Mutation trials on a minibinder against a putative arsenate reductase

Target, a putative arsenate reductase from Wohlfahrtiimonas: MWTIYHNDNCSKSRAAFALLTEKGVTFNIINYLKTPPSLATLTEIAGYLDHNIDAMVRMKDDAFAPIKDQWGTWSDAEKLAHLANNIALLERPIVVTDDHRAKIGRPDHTALLELFEENAHA

Starting binder, 65 residues: QFQEEEISEEENKELTKGIVEAEFQMIQQGWIMYVRMFKKNGLPTMSYNRFRRIMLPMIRAAKAQ

Predicted structure:
Amino acid sequence: MWTIYHNDNCSKSRAAFALLTEKGVTFNIINYLKTPPSLATLTEIAGYLDHNIDAMVRMKDDAFAPIKDQWGTWSDAEKLAHLANNIALLERPIVVTDDHRAKIGRPDHTALLELFEENAHA
Amino acid sequence: QFQEEEISEEENKELTKGIVEAEFQMIQQGWIMYVRMFKKNGLPTMSYNRFRRIMLPMIRAAKAQ
């Protein structure tokens, strides 16, 4: 079962949700603002993203400005811990597959299409 | 005091967030069912954004009855 970390007020998150639905994927929808992922879950997602933790953060959000100069000095563990404690900074949408892959639906939902090409050879 | 029999402003804000989340969950599941049903019958489907825009006011009107 796939998972989308979703915000229904975000147009790119809605486009990813629509893509998963139209592709017929069975998936869970997690409103990460209501049901925040744990540090363990964020760490797992980071691994699926080849440890590109910066991609998991909304760096253009005003909430990031206070830590902008510090962020680059933090270890991966420190970055993930901060994100877990400040989940509004989480970039969305994030799609996680049942075969241990993840993709962020940015700059738009077409970034997610490669998740389906890898599954097409069953 | 008033707070023993009335919900606080903080509690009311949390209740409102829960209601809005439930509304969006209904719309999300409704659109999935709608797409599945219409595709099964070979019918075109409207976008999620259009479905969402139509359905939210209808859900809220039905709850007011």

The site has a largely nonpolar middle, formed by target F17, A18, T21 and I29. Around it lie target D8, N9 and R14, along with E22 on a helix and N31 on a strand. Binder helix 2 covers the middle with Q28, W31, I32 and V35, while helix 3 brings Y48, N49 and R52 to the polar patch around target D8 and R14.

Every structure and binding effect described here is predicted by computation, not measured. Each trial mutates the parent sequence, meaning the best design so far, and all mutations are on the binder.

Trial 1. W31→H replaces the helix 2 tryptophan that lies against target F17, A18, T21 and E22. W31→H — predicted call: far worse. The variant cannot be placed reliably on the target. The smaller, more polar imidazole is probably a poor cover for this nonpolar surface.

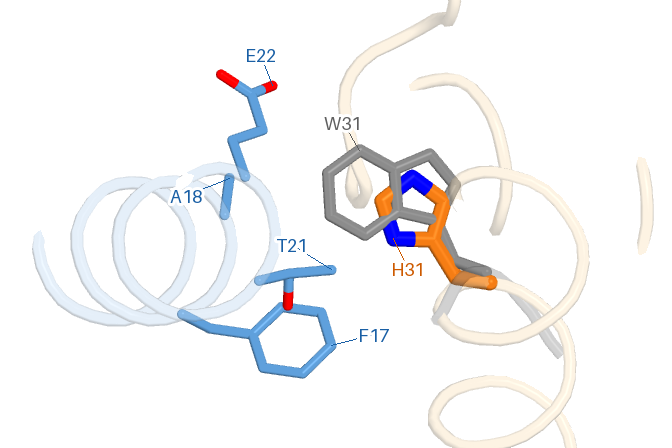
W31→H laid onto the parent's pose, with the old side chain gray, the new one orange, and target F17, A18, T21 and E22 blue. Throughout, dashed lines are the polar contacts of just the one model drawn; the text counts only contacts that most of the models share.

Trial 2. F24→G, Q28→N and R52→M all change neighbors of target D8: F24 rests against it, Q28 hydrogen-bonds to it, and R52 forms a salt bridge with it. With these mutations, the modelled binder appears to bind the target far less tightly. No dependable pose emerges. Lost contact with D8 and a helix-loosening glycine are both plausible causes, and the trial cannot separate them.

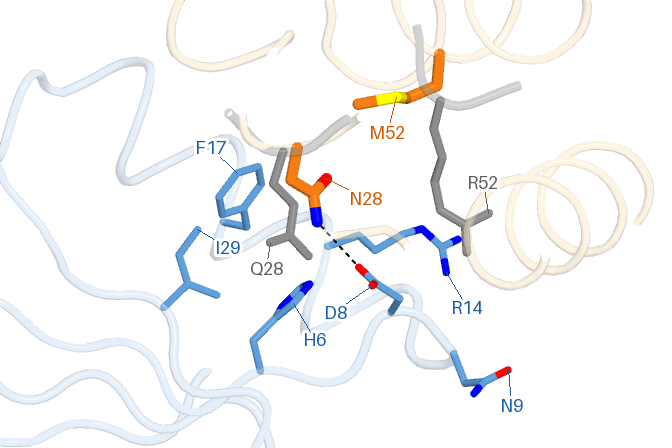
Q28→N and R52→M near target D8, N9, R14 and F17.

Trial 3. W31→D puts a short acidic side chain in place of the ring covering target F17, A18 and T21. Flag on W31→D: possible affinity loss, predicted to be large. The binder's position is left uncertain. Aspartate offers little surface for packing, and burying its charge here is likely to be costly.

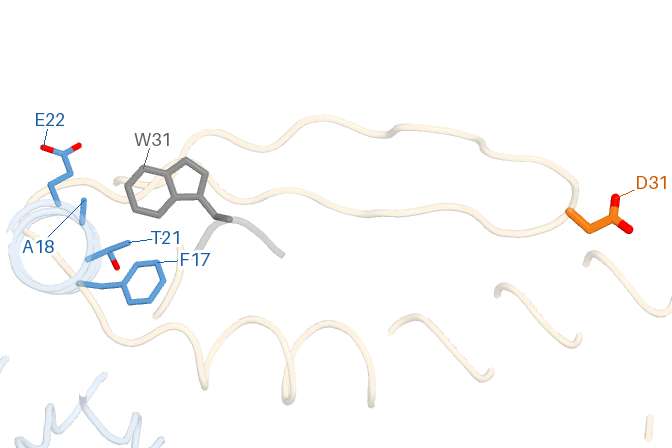
W31→D laid onto the parent's pose beside target F17, A18, T21 and E22.

Trial 4. E21→N, I32→T and Y48→L span helices 2 and 3. E21 hydrogen-bonds to target N31, I32 contacts target F17 and T21, and Y48 bonds to target D8 while lying against R14 and F17. These mutations on the binder: predicted binding sharply down vs. the parent sequence. There is no trustworthy pose to inspect, but reduced packing around target F17 may contribute.

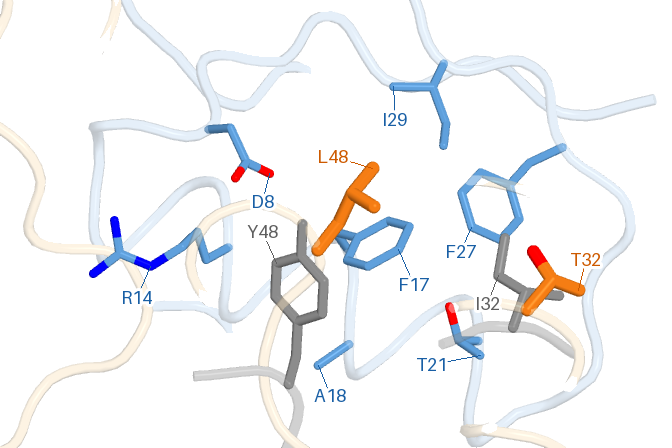
Y48→L and I32→T laid onto the parent's pose near target D8, R14, F17 and T21.

Trial 5. Y48→W, N49→S and R52→I change the face of helix 3 that hydrogen-bonds to target D8, N9 and R14. Here is the call for the set: predicted binding is far down. The binder sits differently, with W48 against target A40, T43 and E44, while S49 and I52 make no lasting contact. The original residues probably work together to locate helix 3.

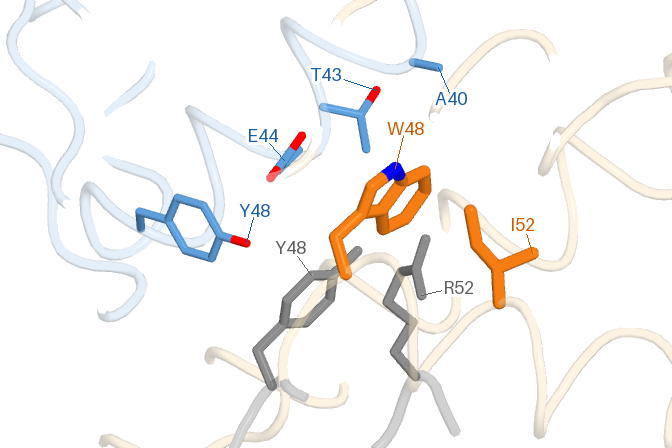
Y48→W and R52→I, with the old binder laid onto the new pose, near the target's A40, T43, E44 and Y48.

Trial 6. Q28→A, V35→S and Y48→F remove the amide and hydroxyl that bond to target D8, along with the valine touching target T21. Following these mutations, the target is expected to be bound far worse than by the parent sequence. No convincing complex forms in the model. Since the ring at 48 survives, the hydrogen bonds may matter, though lost packing at 28 or 35 could also be responsible.

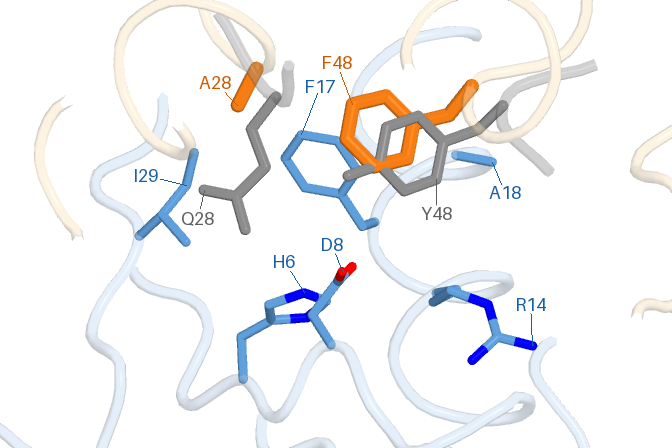
Y48→F and Q28→A near target D8, R14, F17 and I29.

Trial 7. K39→H replaces a helix 2 lysine that hydrogen-bonds to the backbone of target E22. K39→H — predicted call: worse. H39 still bonds to E22 and rests against it. A long, positive side chain may suit this acidic edge better than a mostly neutral ring. The starting binder remains the parent sequence.

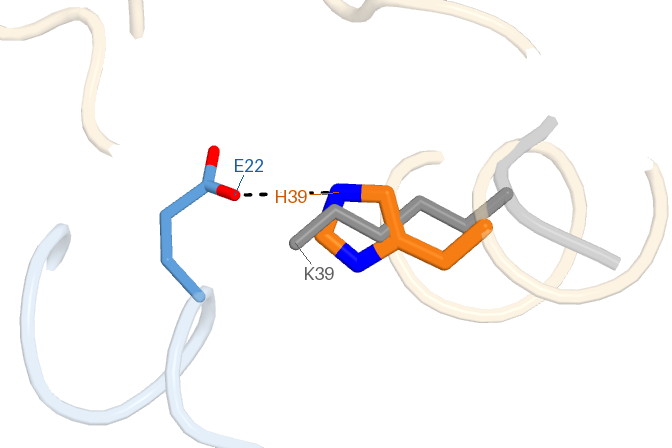
K39→H beside target E22.

Trial 8. F24→Y, W31→F and R36→Q all lie on helix 2. F24 touches target D8, W31 covers the nonpolar middle, and R36 has no regular partner on the target. With these mutations, the modelled binder appears to bind the target more tightly, and all three enter the parent sequence. Y24 adds packing and a hydrogen bond to target N9, while F31 keeps target F17, A18 and T21 but leaves E22. Target E22 gains a salt bridge from binder K39 and a hydrogen bond from binder T45. The smaller ring may make room for these, although this trial isolates no single mutation.

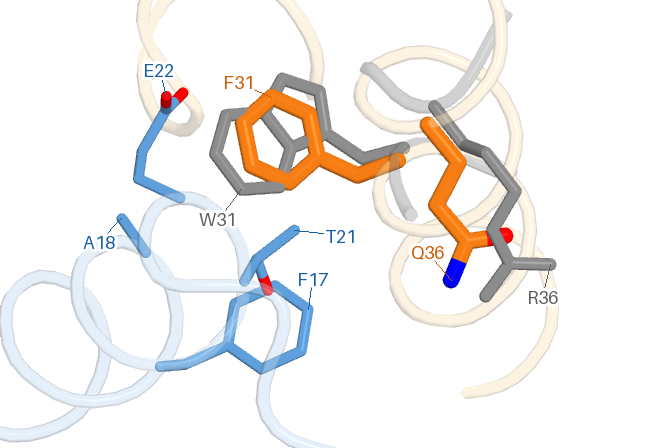
W31→F and R36→Q with target F17, A18, T21 and E22.

Trial 9. E21→Q, Q28→L and T45→Y replace hydrogen-bond partners of target N31, D8 and E22, respectively. Flag on the set: possible affinity loss, computed to be large. The model settles on no reliable arrangement. Leucine's side chain cannot bond to target D8, and tyrosine may be too bulky in the loop at 45, but neither explanation is tested alone.

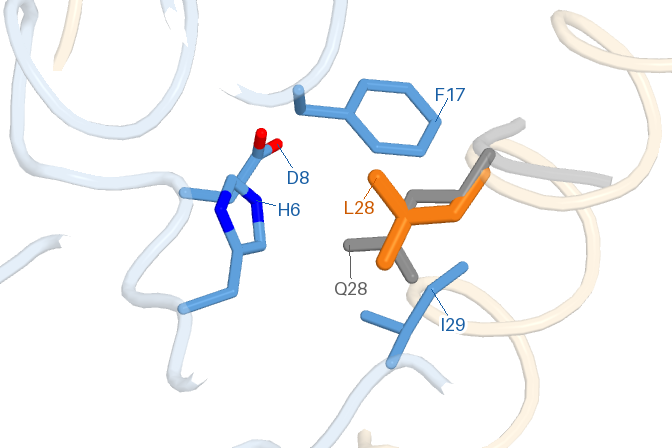
Q28→L among target H6, D8, F17 and I29.

Trial 10. E21→R, Q29→W and T45→H change a glutamate beside target N31 and K34, a glutamine grazing target I29, and the threonine bonded to target E22. These mutations on the binder: predicted binding far down vs. the parent sequence. R21 keeps its packing without the hydrogen bond, and W29 finds no stable partner. H45 bonds to target E22, but binder K39 loses its salt bridge there. That loss and a positive charge near target K34 may both count.

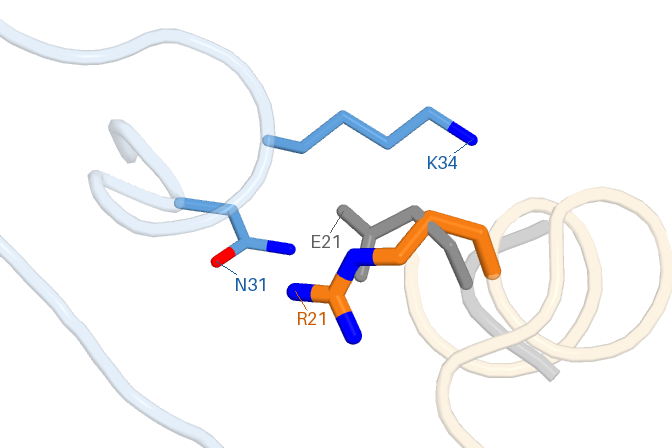
E21→R beside target N31 and K34.

Trial 11. T45→N, Y48→V and N49→Q alter residues bonded to target E22, D8 and R14, respectively. Here is the call for the set: computed binding is steeply down. The binder shifts, leaving N45 unengaged, V48 touching only target F17, and Q49 just brushing target R14. Binder Y24 and Q28 lose their hydrogen bonds, and new contacts from binder F2 and N12 apparently fail to compensate. The loop and helix 3 may therefore help position helix 2.

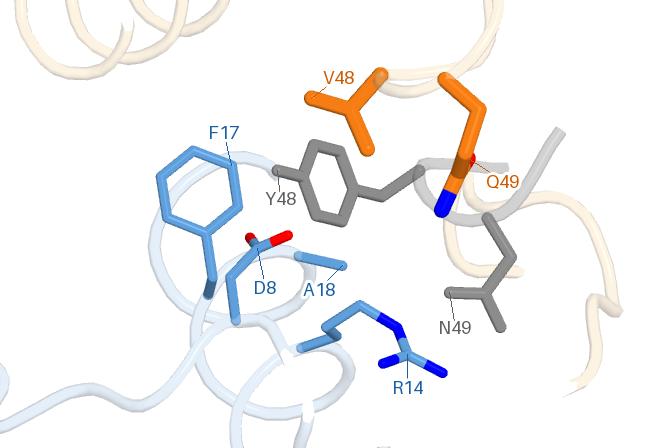
Y48→V and N49→Q near target D8, R14, F17 and A18.

Trial 12. I27→V trims a helix 2 residue that makes no sustained contact with the target. Following I27→V, the target is expected to be bound about as well as by the parent sequence. V27 also stays out of the interface, which probably explains the tolerance. The parent sequence keeps I27.

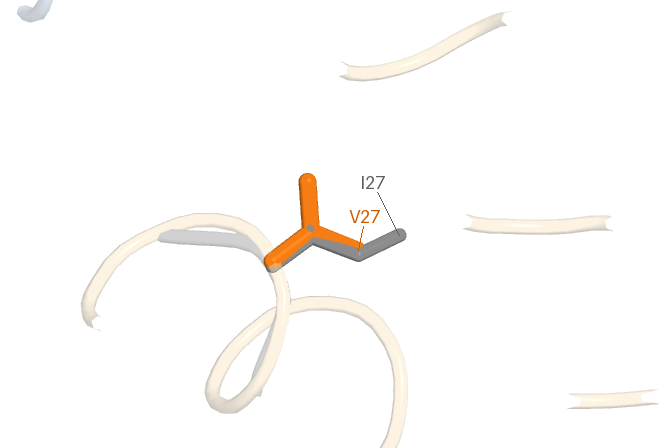
I27→V, with no target residue near enough to draw.

Trial 13. Y24→W, Q28→E and K39→N replace helix 2 residues bonded to target N9, D8 and E22, respectively. The three together — predicted call: worse. W24 touches only target D8, E28 keeps its packing but puts a negative charge beside D8, and N39 hardly reaches target E22. Binder R52 also loses hydrogen bonds. Charge repulsion and missing polar contacts are both likely contributors.

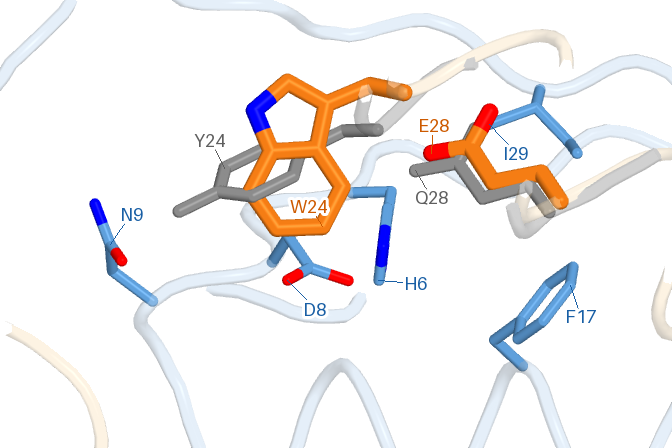
Q28→E and Y24→W near target D8, N9, F17 and I29.

Trial 14. Q25→Y changes a helix 2 residue that only skims target K34. With Q25→Y, the modelled binder appears to bind the target less tightly. Y25 makes no persistent contact, and binder Y24 stops packing against target N9. These small changes do not clearly explain the result.

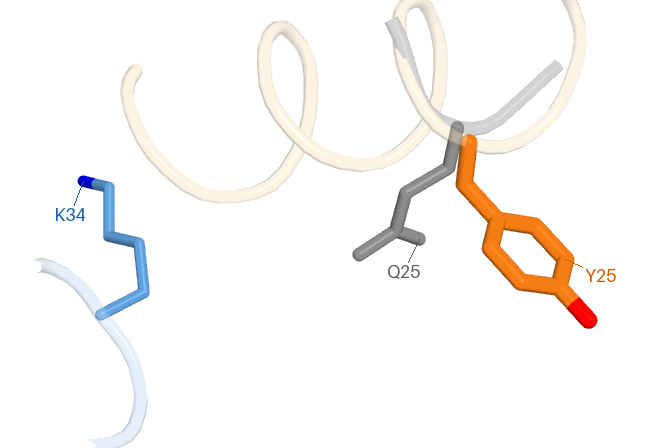
Q25→Y beside target K34.

Trial 15. R52→N shortens the helix 3 arginine that forms a salt bridge with target D8, bonds to its backbone and to N9, and lies along R14. Flag on R52→N: possible affinity loss, with predicted binding plainly weaker. N52 scarcely reaches target D8 or R14. Arginine's reach and pairing with D8 seem to outweigh the cost of sitting near the positive target R14.

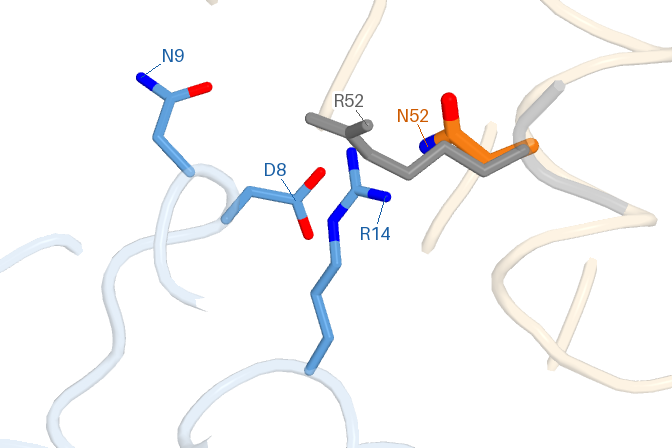
R52→N near target D8, N9 and R14.

Trial 16. E21→K reverses the charge of a residue that bonds to target N31 and rests against K34. E21→K on the binder: predicted binding down vs. the parent sequence. K21 loses target N31 and sits near the like charge of K34, which probably disfavors it. Binder R52 loses hydrogen bonds too, and new ones from binder N12 and T16 do not appear to make up the difference.

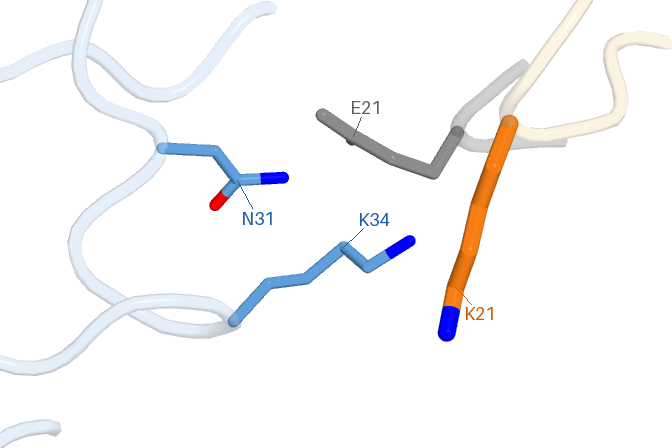
E21→K beside target N31 and K34.

Trial 17. E21→D shortens the same neighbor of target N31 and K34 while keeping its charge. Here is the call for E21→D: predicted binding is roughly flat. D21 retains the hydrogen bond to N31 and the contact with K34, suggesting that the acidic group matters more than its exact reach. The parent sequence keeps E21.

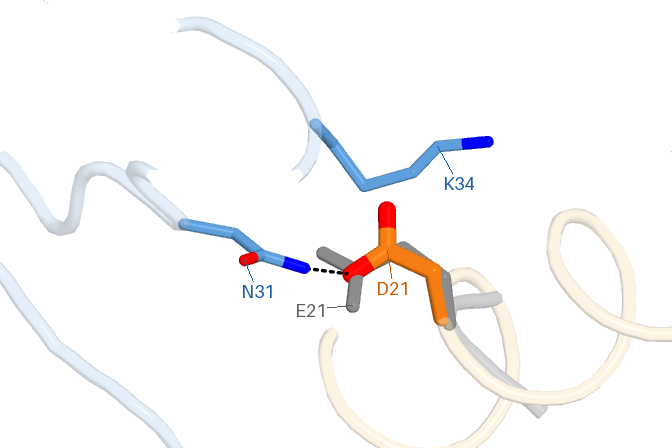
E21→D beside target N31 and K34.

Trial 18. E23→D shortens a helix 2 residue with no consistent target partner. Following E23→D, the target is expected to be bound better than by the parent sequence, so D23 is carried forward. It too stays clear of the interface. Target N9 gains a hydrogen bond from binder N12 but loses one from binder R52, along with packing from binder Y24. The contacts offer no clear reason for the gain.

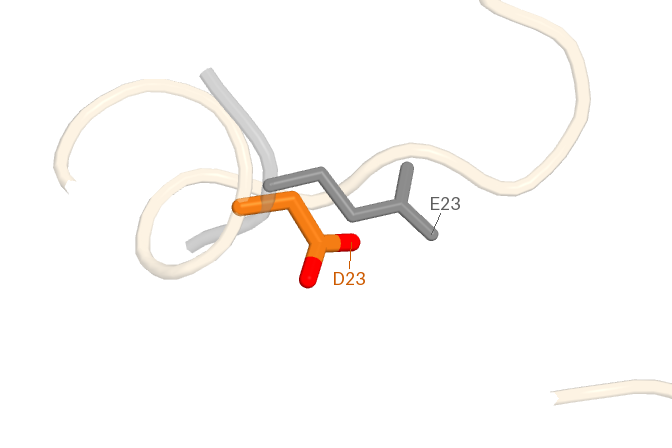
E23→D, with no target residue near enough to draw.

Trial 19. F31→W restores tryptophan where phenylalanine covers target F17, A18 and T21. F31→W — predicted call: far worse. W31 touches the same residues and binder Q28 gains a bond to target N31, but binder Y24 loses its bond to target N9, and R52 its bond to the target D8 backbone. The larger ring may nudge the binder out of alignment. This single mutation supports phenylalanine at 31, at least in the present background.

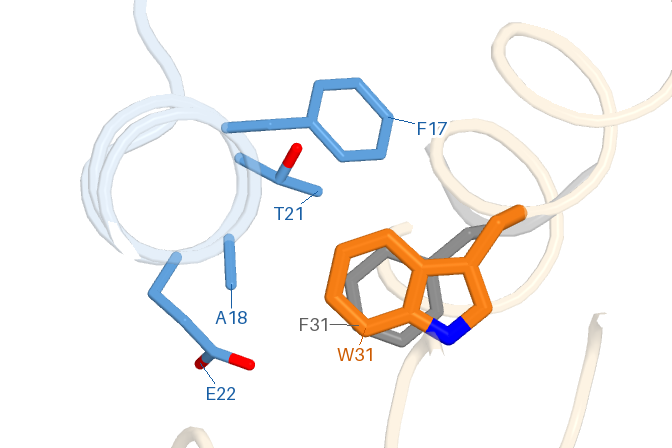
F31→W against target F17, A18, T21 and E22.

The best design comes from trial 18 and carries F24→Y, W31→F, R36→Q and E23→D. It is predicted to bind far better than the starting binder, and its interface is modelled with confidence.

Final binder: QFQEEEISEEENKELTKGIVEADYQMIQQGFIMYVQMFKKNGLPTMSYNRFRRIMLPMIRAAKAQ

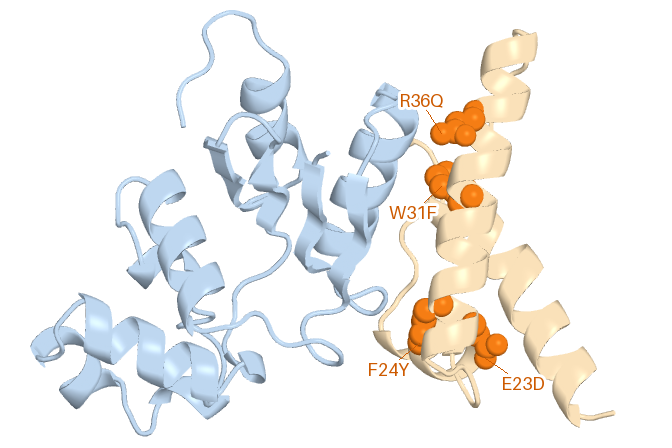
The final complex, with the target pale blue, the binder pale orange, and side chains that differ from the start as orange spheres.

The predictions favor a nonpolar center of the appropriate size over target F17, A18 and T21. At binder position 31, phenylalanine does best: tryptophan appears too large, and histidine and aspartate fare far worse than tryptophan. Binder I32 and V35 complete this patch, though neither is tested alone.

Around target D8, N9 and R14, the favored binder has a long, positive R52 and hydrogen-bonding Y24, Q28, Y48 and N49. Of these, only R52 is isolated by a single mutation. At the edges, the predictions favor complementary charge: glutamate or aspartate at binder 21 near target N31 and K34, and lysine at binder 39 near target E22, where binder T45 also bonds. Away from the interface, they prefer aspartate to glutamate at 23 and glutamine to tyrosine at 25, for unclear reasons.

They disfavor small polar residues at 31, a positive charge at 21, and a short neutral side chain at 52. Every combination that replaces binder Q28 or Y48 also lowers predicted binding, so the predictions favor keeping both of these partners of target D8.